# Mutating a nanobody against a bacterial SMI1/KNR4 family protein

The target is a bacterial SMI1/KNR4 family protein, or possibly one domain of it.

Target sequence: MDILTRYLEAYESVIRGPVDAEVADAILTRHGVSNGSYRSWLLASGGGPIGPDWYDGVEELQQSQEKFKEEKWNVAGFVIGWDGAGNPIVLSNGGKILIEDHNFGGIHELAESFDELLAANIR

Starting nanobody (VHH, 124 residues): QVQLVESGGGLVQAGGSLKVSCAASGRTSSIFIMAWFRQAPGKEREFVSGITKYGSTNYADSVKGRFTISRDNTKNTVSLQMDSLKPEDTAVYYCAAEVRERPDGGRGYNTIYWGQGTQVTVSS

Computed backbone of the complex, before any changes:
Amino acid sequence: MDILTRYLEAYESVIRGPVDAEVADAILTRHGVSNGSYRSWLLASGGGPIGPDWYDGVEELQQSQEKFKEEKWNVAGFVIGWDGAGNPIVLSNGGKILIEDHNFGGIHELAESFDELLAANIR
Amino acid sequence: QVQLVESGGGLVQAGGSLKVSCAASGRTSSIFIMAWFRQAPGKEREFVSGITKYGSTNYADSVKGRFTISRDNTKNTVSLQMDSLKPEDTAVYYCAAEVRERPDGGRGYNTIYWGQGTQVTVSS
């Protein structure tokens, strides 16, 4: 059973549910996002938690990019979510999942890929 | 809910090495980042190095190549191996842990816990 299916089974009660590809792709294309694993998760889940953190659905993604830019974070990439302290979680061009922590400072890797992020949070 | 206890500080000659350790107890499964900060007399506390529960590391520029952070998940211990020590590294070294939780299906929260600190003194 693939990692996305396992995630969906584990998080069924807390995710928003599937969204239309046209809606998701309009936002992803606008921001130059071509990551297949992340796209598959967004379409199937519609947004929700992965572990302790919140990950945006299509209704939040554009506003999150604007907030991320306004707050002038050092990390580069596409914001996919936020932790409980308002730290941005970012999908980088190389596919790594990064977080910039304003409390400790610095940019830290949450996962080497989006699939790894899912896998680490369903055990 | 998380307790952090540092050990291993002391006096060392410039150019020497020292290892400081931090043991975490309590609800350690929720710890995302364990990190070392330091504070020299008259200066602000500054980030030294951090390591996530996934093994990703980060270092302040002033210590890159000289300091190595490591984590033993079995013992819930983080260590900082400090090589090529300089008098400028003299400080109280603090262990810190960021706990990330989503209790009761509610909103996520981050909490920062600090240890008491351990003195590192590098003599010329």
């Amino acid at each position: 059973m693939d990692i996305l299916t396992r995630y969906l089974e584990a998080y069924e009660s807390v995710i928003r549910g599937p969204v239309d590809a046209e809606v998701a792709d309009a936002i992803l294309t606008r921001h130059g996002v071509s990551n297949g694993s992340y796209r598959s998760w967004l379409l199937a889940s519609g947004g929700g938690p992965i572990g302790p953190d919140w990950y945006d659905g299509v209704e939040e993604l554009q506003q999150s990019q604007e907030k991320f830019k306004e707050e002038k974070w050092n990390v580069a990439g596409f914001v996919i979510g936020w932790d409980g302290a308002g730290n941005p979680i970012v999908l980088s061009n190389g596919g790594k999942i990064l977080i910039e922590d304003h409390n400790f400072g610095g940019i830290h890797e949450l996962a080497e890929s989006f699939d790894e992020l899912l896998a680490a949070n369903i055990r | 809910q998380v307790q952090l206890v540092e050990s291993g500080g002391g006096l060392v000659q410039a150019g020497g090495s020292l290892k400081v350790s931090c043991a975490a107890s309590g609800r350690t499964s929720s710890i995302f980042i364990m990190a070392w900060f330091r504070q020299a007399p008259g200066k602000e506390r500054e980030f030294v190095s951090g390591i996530t529960k996934y093994g990703s590391t980060n270092y302040a520029d002033s210590v890159k190549g000289r300091f190595t952070i490591s984590r033993d998940n079995t013992k819930n211990t983080v260590s900082l191996q400090m090589d090529s020590l300089k008098p400028e590294d003299t400080a109280v070294y603090y262990c810190a842990a960021e706990v990330r939780e989503r209790p009761d299906g509610g909103r996520g929260y981050n909490t920062i816990y600090w240890g008491q600190g351990t003195q590192v003194t590098v003599s010329s």

The site consists mostly of strands and loops. It includes the target's nonpolar I99, F104 and L110, its acidic D53, D83 and D101, and a stretch bearing P49 and P52.

All structures and binding outcomes here are computed, and none has been tested experimentally. Each trial mutates the incumbent, the best binder so far.

## Trial 1: R100D and I112L

The modeled complex suggests that R100D with I112L, both in CDR3, loosens binding relative to the start. R100 lies against target P52 and forms salt bridges with target D53 and D83, while I112 touches target N103 and F104. The variant cannot be placed reliably. Aspartate would plausibly repel those acids, but the mutations are not separated. The start remains the incumbent.

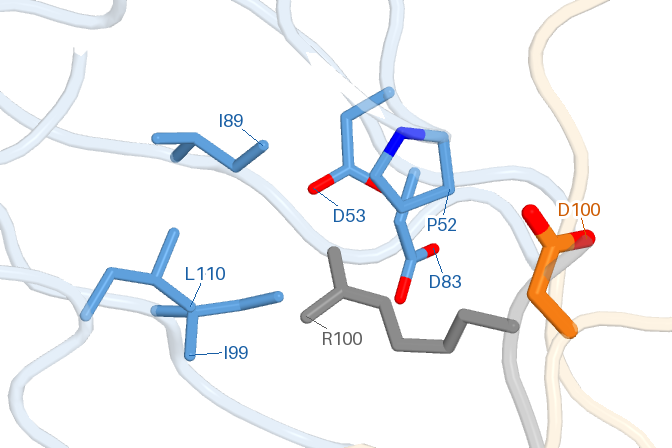
R100D is overlaid on the earlier pose near target P52, D53 and D83, with the old side chain gray, the new one orange and target residues blue. Each close-up shows one of several predicted models, with close polar atoms joined by dashes; some don't hold up in repeat predictions, and the text doesn't count them.

## Trial 2: S29F and Y54L

Together, S29F and Y54L push predicted binding upward. Position 29 in CDR1 has no steady target contact before or after. In CDR2, Y54 touches target L110 and A120, whereas leucine keeps only L110. Leucine may suit that nonpolar neighbor, but the contacts do not explain the gain. Both mutations carry forward.

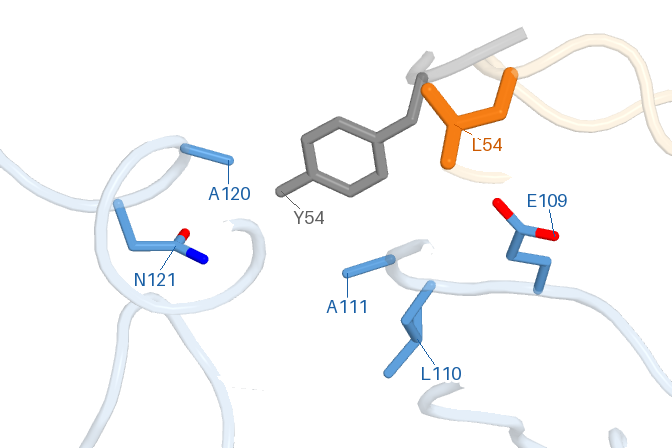
Y54L is shown with target E109, L110 and A120.

## Trial 3: S56Q and R100W

The binder with S56Q and R100W is predicted to underperform the incumbent badly. S56 in CDR2 hydrogen-bonds to target H108, and R100 pairs with target D53. The variant has no dependable pose. Tryptophan removes the positive charge and glutamine lengthens a small polar side chain, so either could be responsible. Both are dropped.

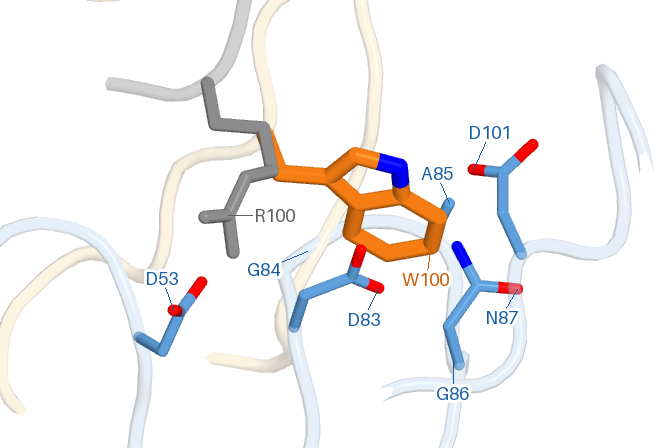
R100W is overlaid on the earlier pose near target D53, D83 and N87.

## Trial 4: R102Y

R102Y sharply reduces predicted affinity. In CDR3, R102 rests against target P49 and P52, and with tyrosine the binder's placement becomes uncertain. Aromatic rings often stack well on proline, but this spot may need arginine's flexibility or charge. R102 stays.

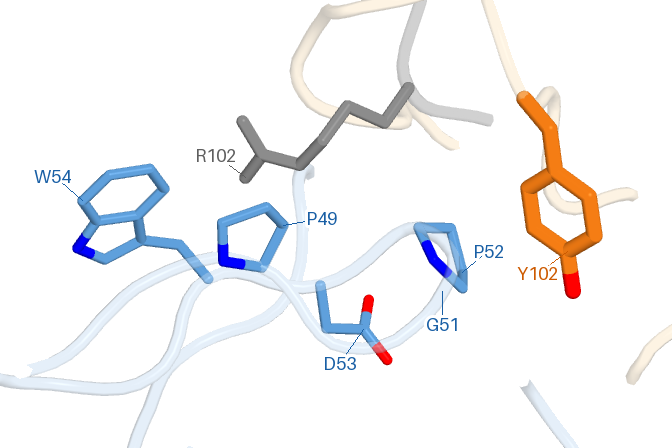
R102Y is shown with target P49, G51, P52 and D53.

## Trial 5: K53W

What K53W does in the model is greatly reduce binding. K53 in CDR2 makes no steady target contact, yet the variant finds no reliable pose. The contacts do not explain this, though an effect on loop shape is possible. K53 stays.

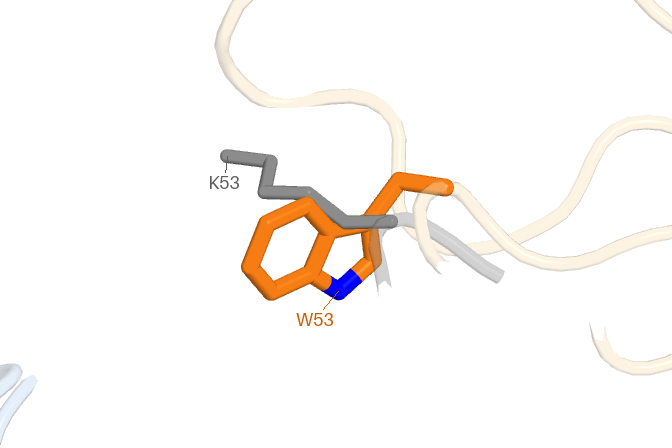
K53W is shown with no target residue close enough to draw.

## Trial 6: A35F

With A35F, affinity is expected to fall steeply. A35 in CDR1 touches target F104, and the mutant cannot be docked with confidence. Alanine probably leaves room for the target's ring that phenylalanine would fill. The incumbent stands.

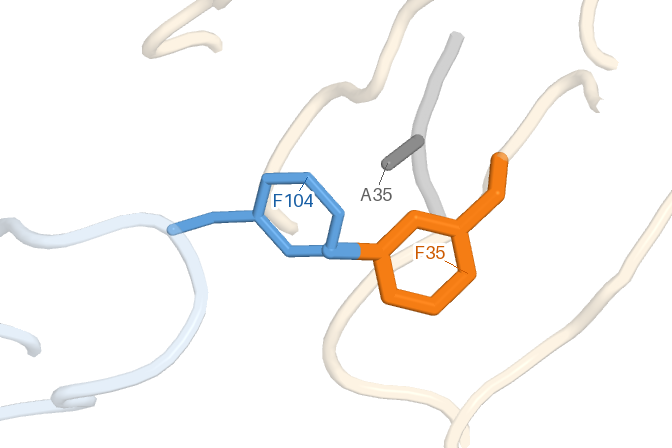
A35F is shown with target F104.

## Trial 7: N58Y

The modeled complex suggests that N58Y tightens binding greatly. In the incumbent, N58 in CDR2 hydrogen-bonds to the backbone of target F104 and G105. Tyrosine keeps those bonds and also lies against target G105 and H108.

Elsewhere, F32 gains contact with target H108, L54 reaches target E109, and N110 bonds to the backbone of target G84. F47 loses contact with target F104, and S56 loses its hydrogen bond to target H108. The gain plausibly comes from adding a ring while preserving the backbone bonds, along with this resettling. The variant becomes the incumbent.

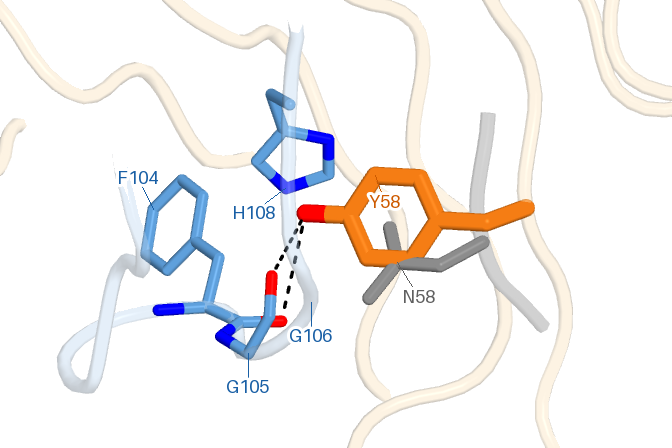
N58Y is shown with target F104, G105 and H108.

## Trial 8: E98H

E98H pushes predicted binding far downward. E98 in CDR3 sits close to the like charges of target D83 and D101, but it hydrogen-bonds to target N103 and touches F104 beside it. Histidine leaves the pose unresolved, suggesting that glutamate's fit outweighs any repulsion. E98 stays.

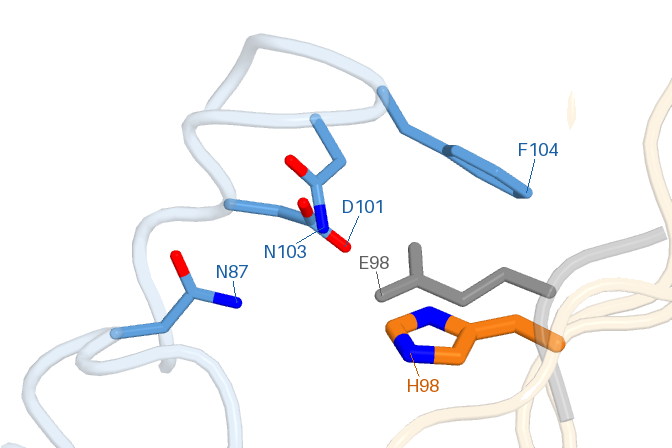
E98H is shown with target D101, N103 and F104.

## Trial 9: R102S and N110Y

The binder with R102S and N110Y, both in CDR3, falls far short of the incumbent in predicted binding. Serine retains arginine's bond to the backbone of target G51 and its contact with P52, but loses P49. Y110 still touches target G84 and A85, but trades hydrogen bonds with target D83 and the G84 backbone for one with N103.

E98 also loses its bond to target N103 and its proximity to D83, and I33 parts from target D101. The disrupted polar network may account for the loss, though neither mutation is isolated. Both are dropped.

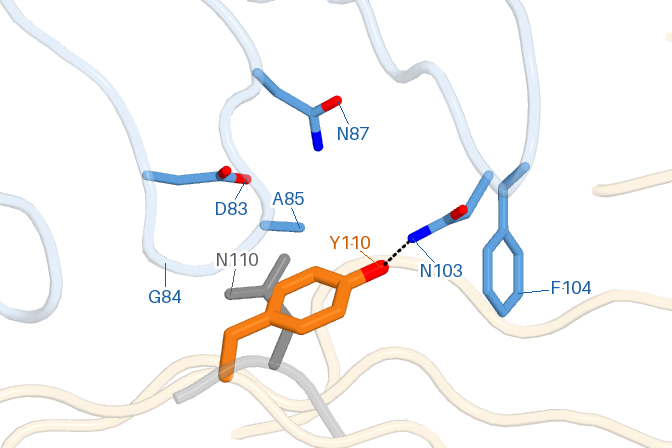
N110Y is shown with target D83, G84, A85 and N103.

## Trial 10: E98Q

The E98Q substitution greatly reduces computed affinity. Glutamine has nearly glutamate's shape and could in principle still bond to target N103, yet no trustworthy pose emerges. The carboxylate itself therefore seems to matter, despite its acidic neighbors. E98 stays.

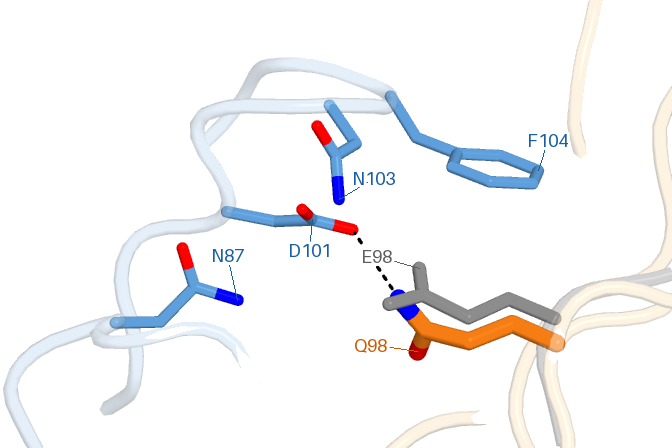
E98Q is shown with target D101, N103 and F104.

## Trial 11: I112V

What I112V does is reduce predicted binding. I112 touches target N103 and F104, while valine, one carbon smaller, reaches only F104. That shorter reach is the likely cost. I112 stays.

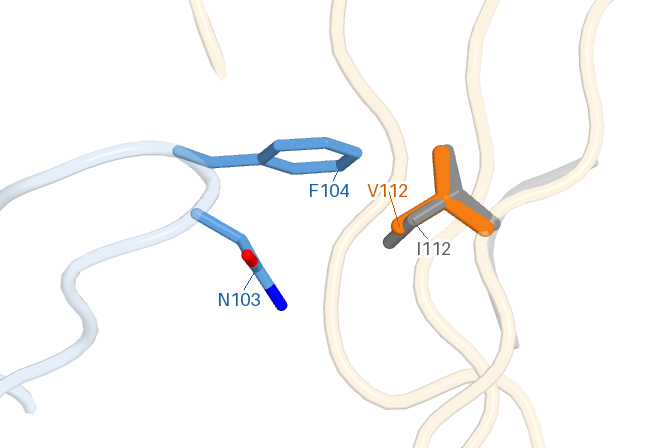
I112V is shown with target N103 and F104.

## Trial 12: T52H and E98R

With T52H and E98R, affinity is expected to drop sharply. T52 in CDR2 touches target H108, and E98 bonds to target N103. Arginine might seem a match for the nearby target acids, but the variant has no reliable placement. This agrees with the other losses at position 98, although T52H may contribute. Neither is kept.

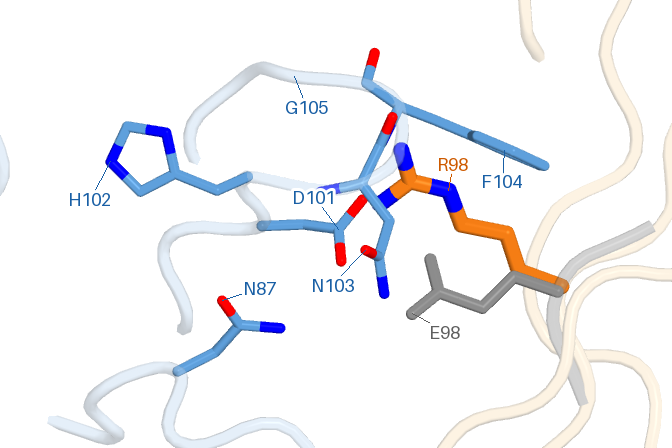
E98R is overlaid on the earlier pose near target D101, N103 and F104.

## Trial 13: L54F

The modeled complex suggests that L54F loosens binding. L54 touches target E109 and L110, but phenylalanine keeps only L110, and E98 no longer nestles against target N103. A branched side chain appears to fit here better than a flat ring. L54 stays.

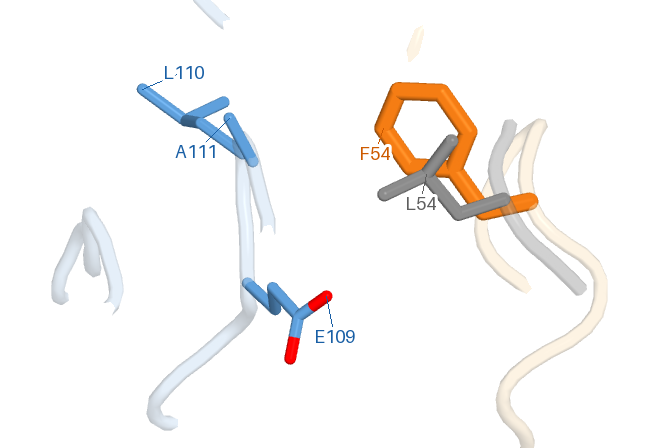
L54F is shown with target E109, L110 and A111.

## Trial 14: Y58W

Y58W pushes predicted binding steeply downward. Tryptophan keeps the bond to the backbone of target F104 and the contact with H108, but loses both tyrosine's bond and its packing with target G105. R102 also loses its bond to the backbone of target G51. Tyrosine's shape and hydroxyl seem to matter more than aromatic area. Y58 stays.

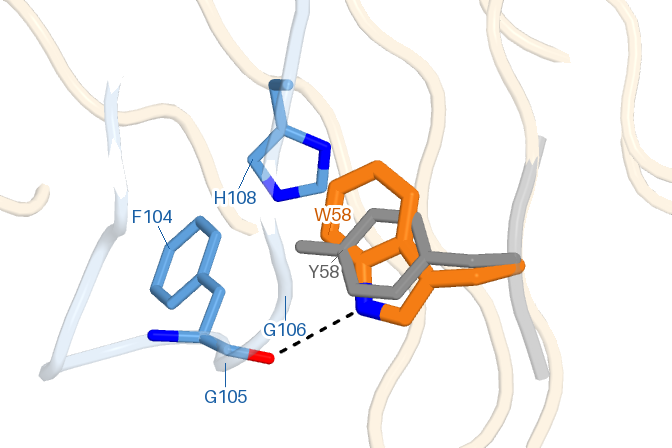
Y58W is shown with target F104, G105 and H108.

## Trial 15: F32L

The binder with F32L is predicted to trail the incumbent by a wide margin. F32 in CDR1 spans target I99, H108 and L110, and the leucine variant has no well-defined pose. Leucine is also hydrophobic, but probably cannot cover the same patch. F32 stays.

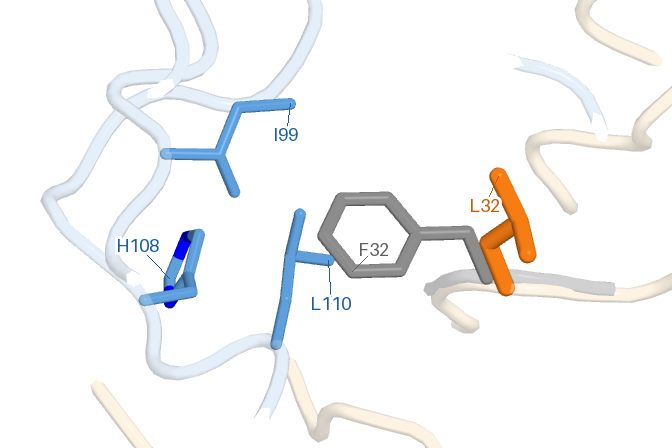
F32L is overlaid on the earlier pose near target I99, H108 and L110.

## Trial 16: F32Y

The F32Y substitution reduces predicted affinity. Where phenylalanine sits snugly, tyrosine only grazes target I99, D101, H108 and L110, and L54 loses target E109. The added hydroxyl may keep the ring from seating on this largely nonpolar patch. The incumbent stands.

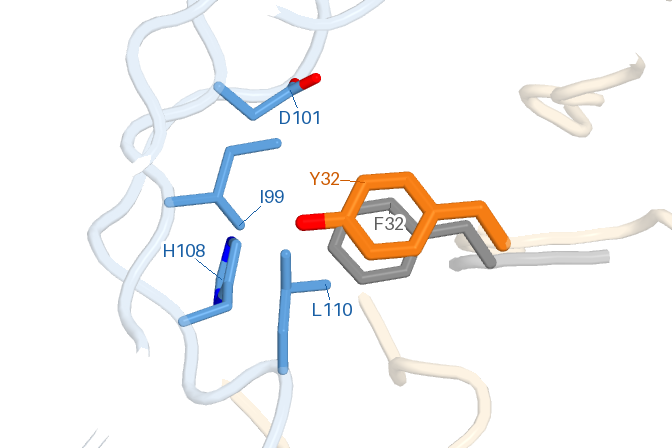
F32Y is shown with target I99, D101, H108 and L110.

## Trial 17: I33T and L54R

What I33T and L54R do together is cut modeled binding severely. I33 in CDR1 touches target D101 and F104, and L54 touches target E109 and L110. The variant's placement is uncertain. Both mutations make a hydrophobic contact residue polar, which may explain the loss, but their shares are unknown. Neither is kept.

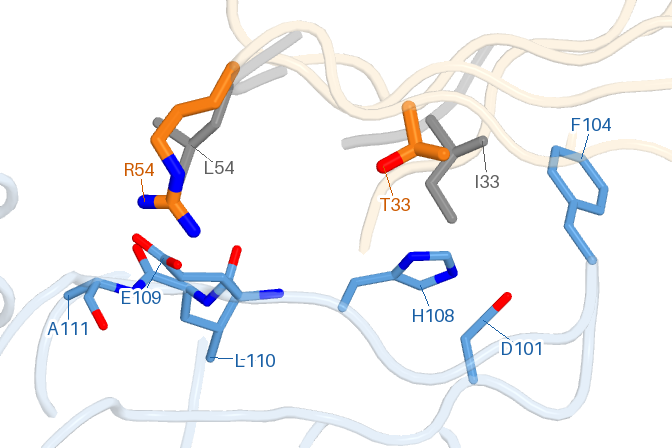
L54R and I33T are overlaid on the earlier pose near target D101, F104, E109 and L110.

## Trial 18: A96P and E98L

With A96P and E98L, affinity is expected to decrease greatly. Both original CDR3 residues touch target F104, and the variant yields no convincing pose. Proline may distort the backbone, while leucine cannot make glutamate's hydrogen bond to target N103. Either could be responsible, and both are dropped.

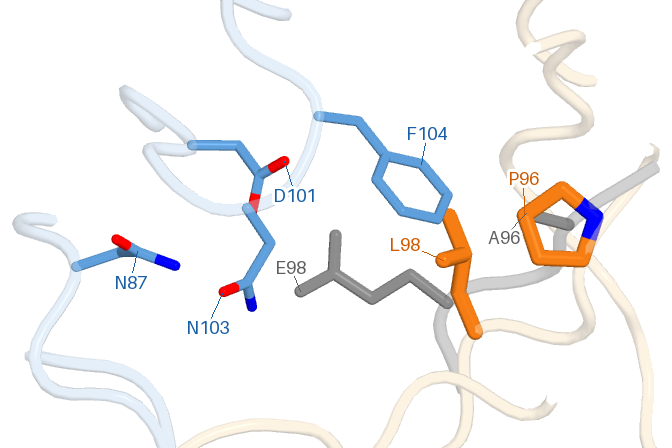
E98L and A96P are overlaid on the earlier pose near target D101, N103 and F104.

## Final design: S29F, Y54L and N58Y

The best design overall carries S29F, Y54L and N58Y. It is predicted to bind far better than the start, and its interface is modeled with confidence.

Final sequence: QVQLVESGGGLVQAGGSLKVSCAASGRTFSIFIMAWFRQAPGKEREFVSGITKLGSTYYADSVKGRFTISRDNTKNTVSLQMDSLKPEDTAVYYCAAEVRERPDGGRGYNTIYWGQGTQVTVSS

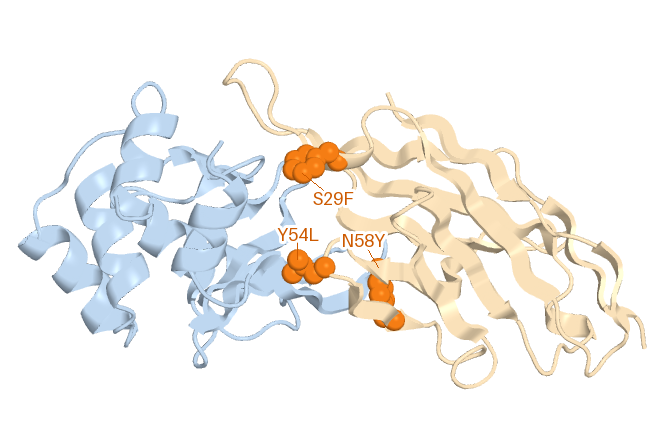
The final complex shows the target in pale blue and the binder in pale orange, with side chains that differ from the start as orange spheres.

## What this target wants from a binder

The predictions favor a binder that surrounds target F104, here with I33, A35, framework F37, A96, E98 and I112. Position 35 does better small, and 112 with isoleucine's reach. The clearest gain comes from tyrosine at 58, which combines hydrogen bonds to the target backbone with contact against target G105 and H108. Around target L110, the models prefer phenylalanine at binder position 32 and leucine at 54. F29 is carried along without separate evidence of benefit.

On the polar side, the predictions favor keeping R100 against target D53 and D83, R102 along the target prolines, and N110 bonded to target D83 and G84, although R100 and N110 are changed only in paired mutations. Glutamate at 98, bonded to target N103, outperforms every replacement tried.

The changes to avoid are crowding target F104, swapping aromatic rings at 32 or 58, and removing the charge of E98 merely because acids lie nearby. Even a position without steady target contact may not tolerate a bulky replacement, as the predicted loss with K53W shows.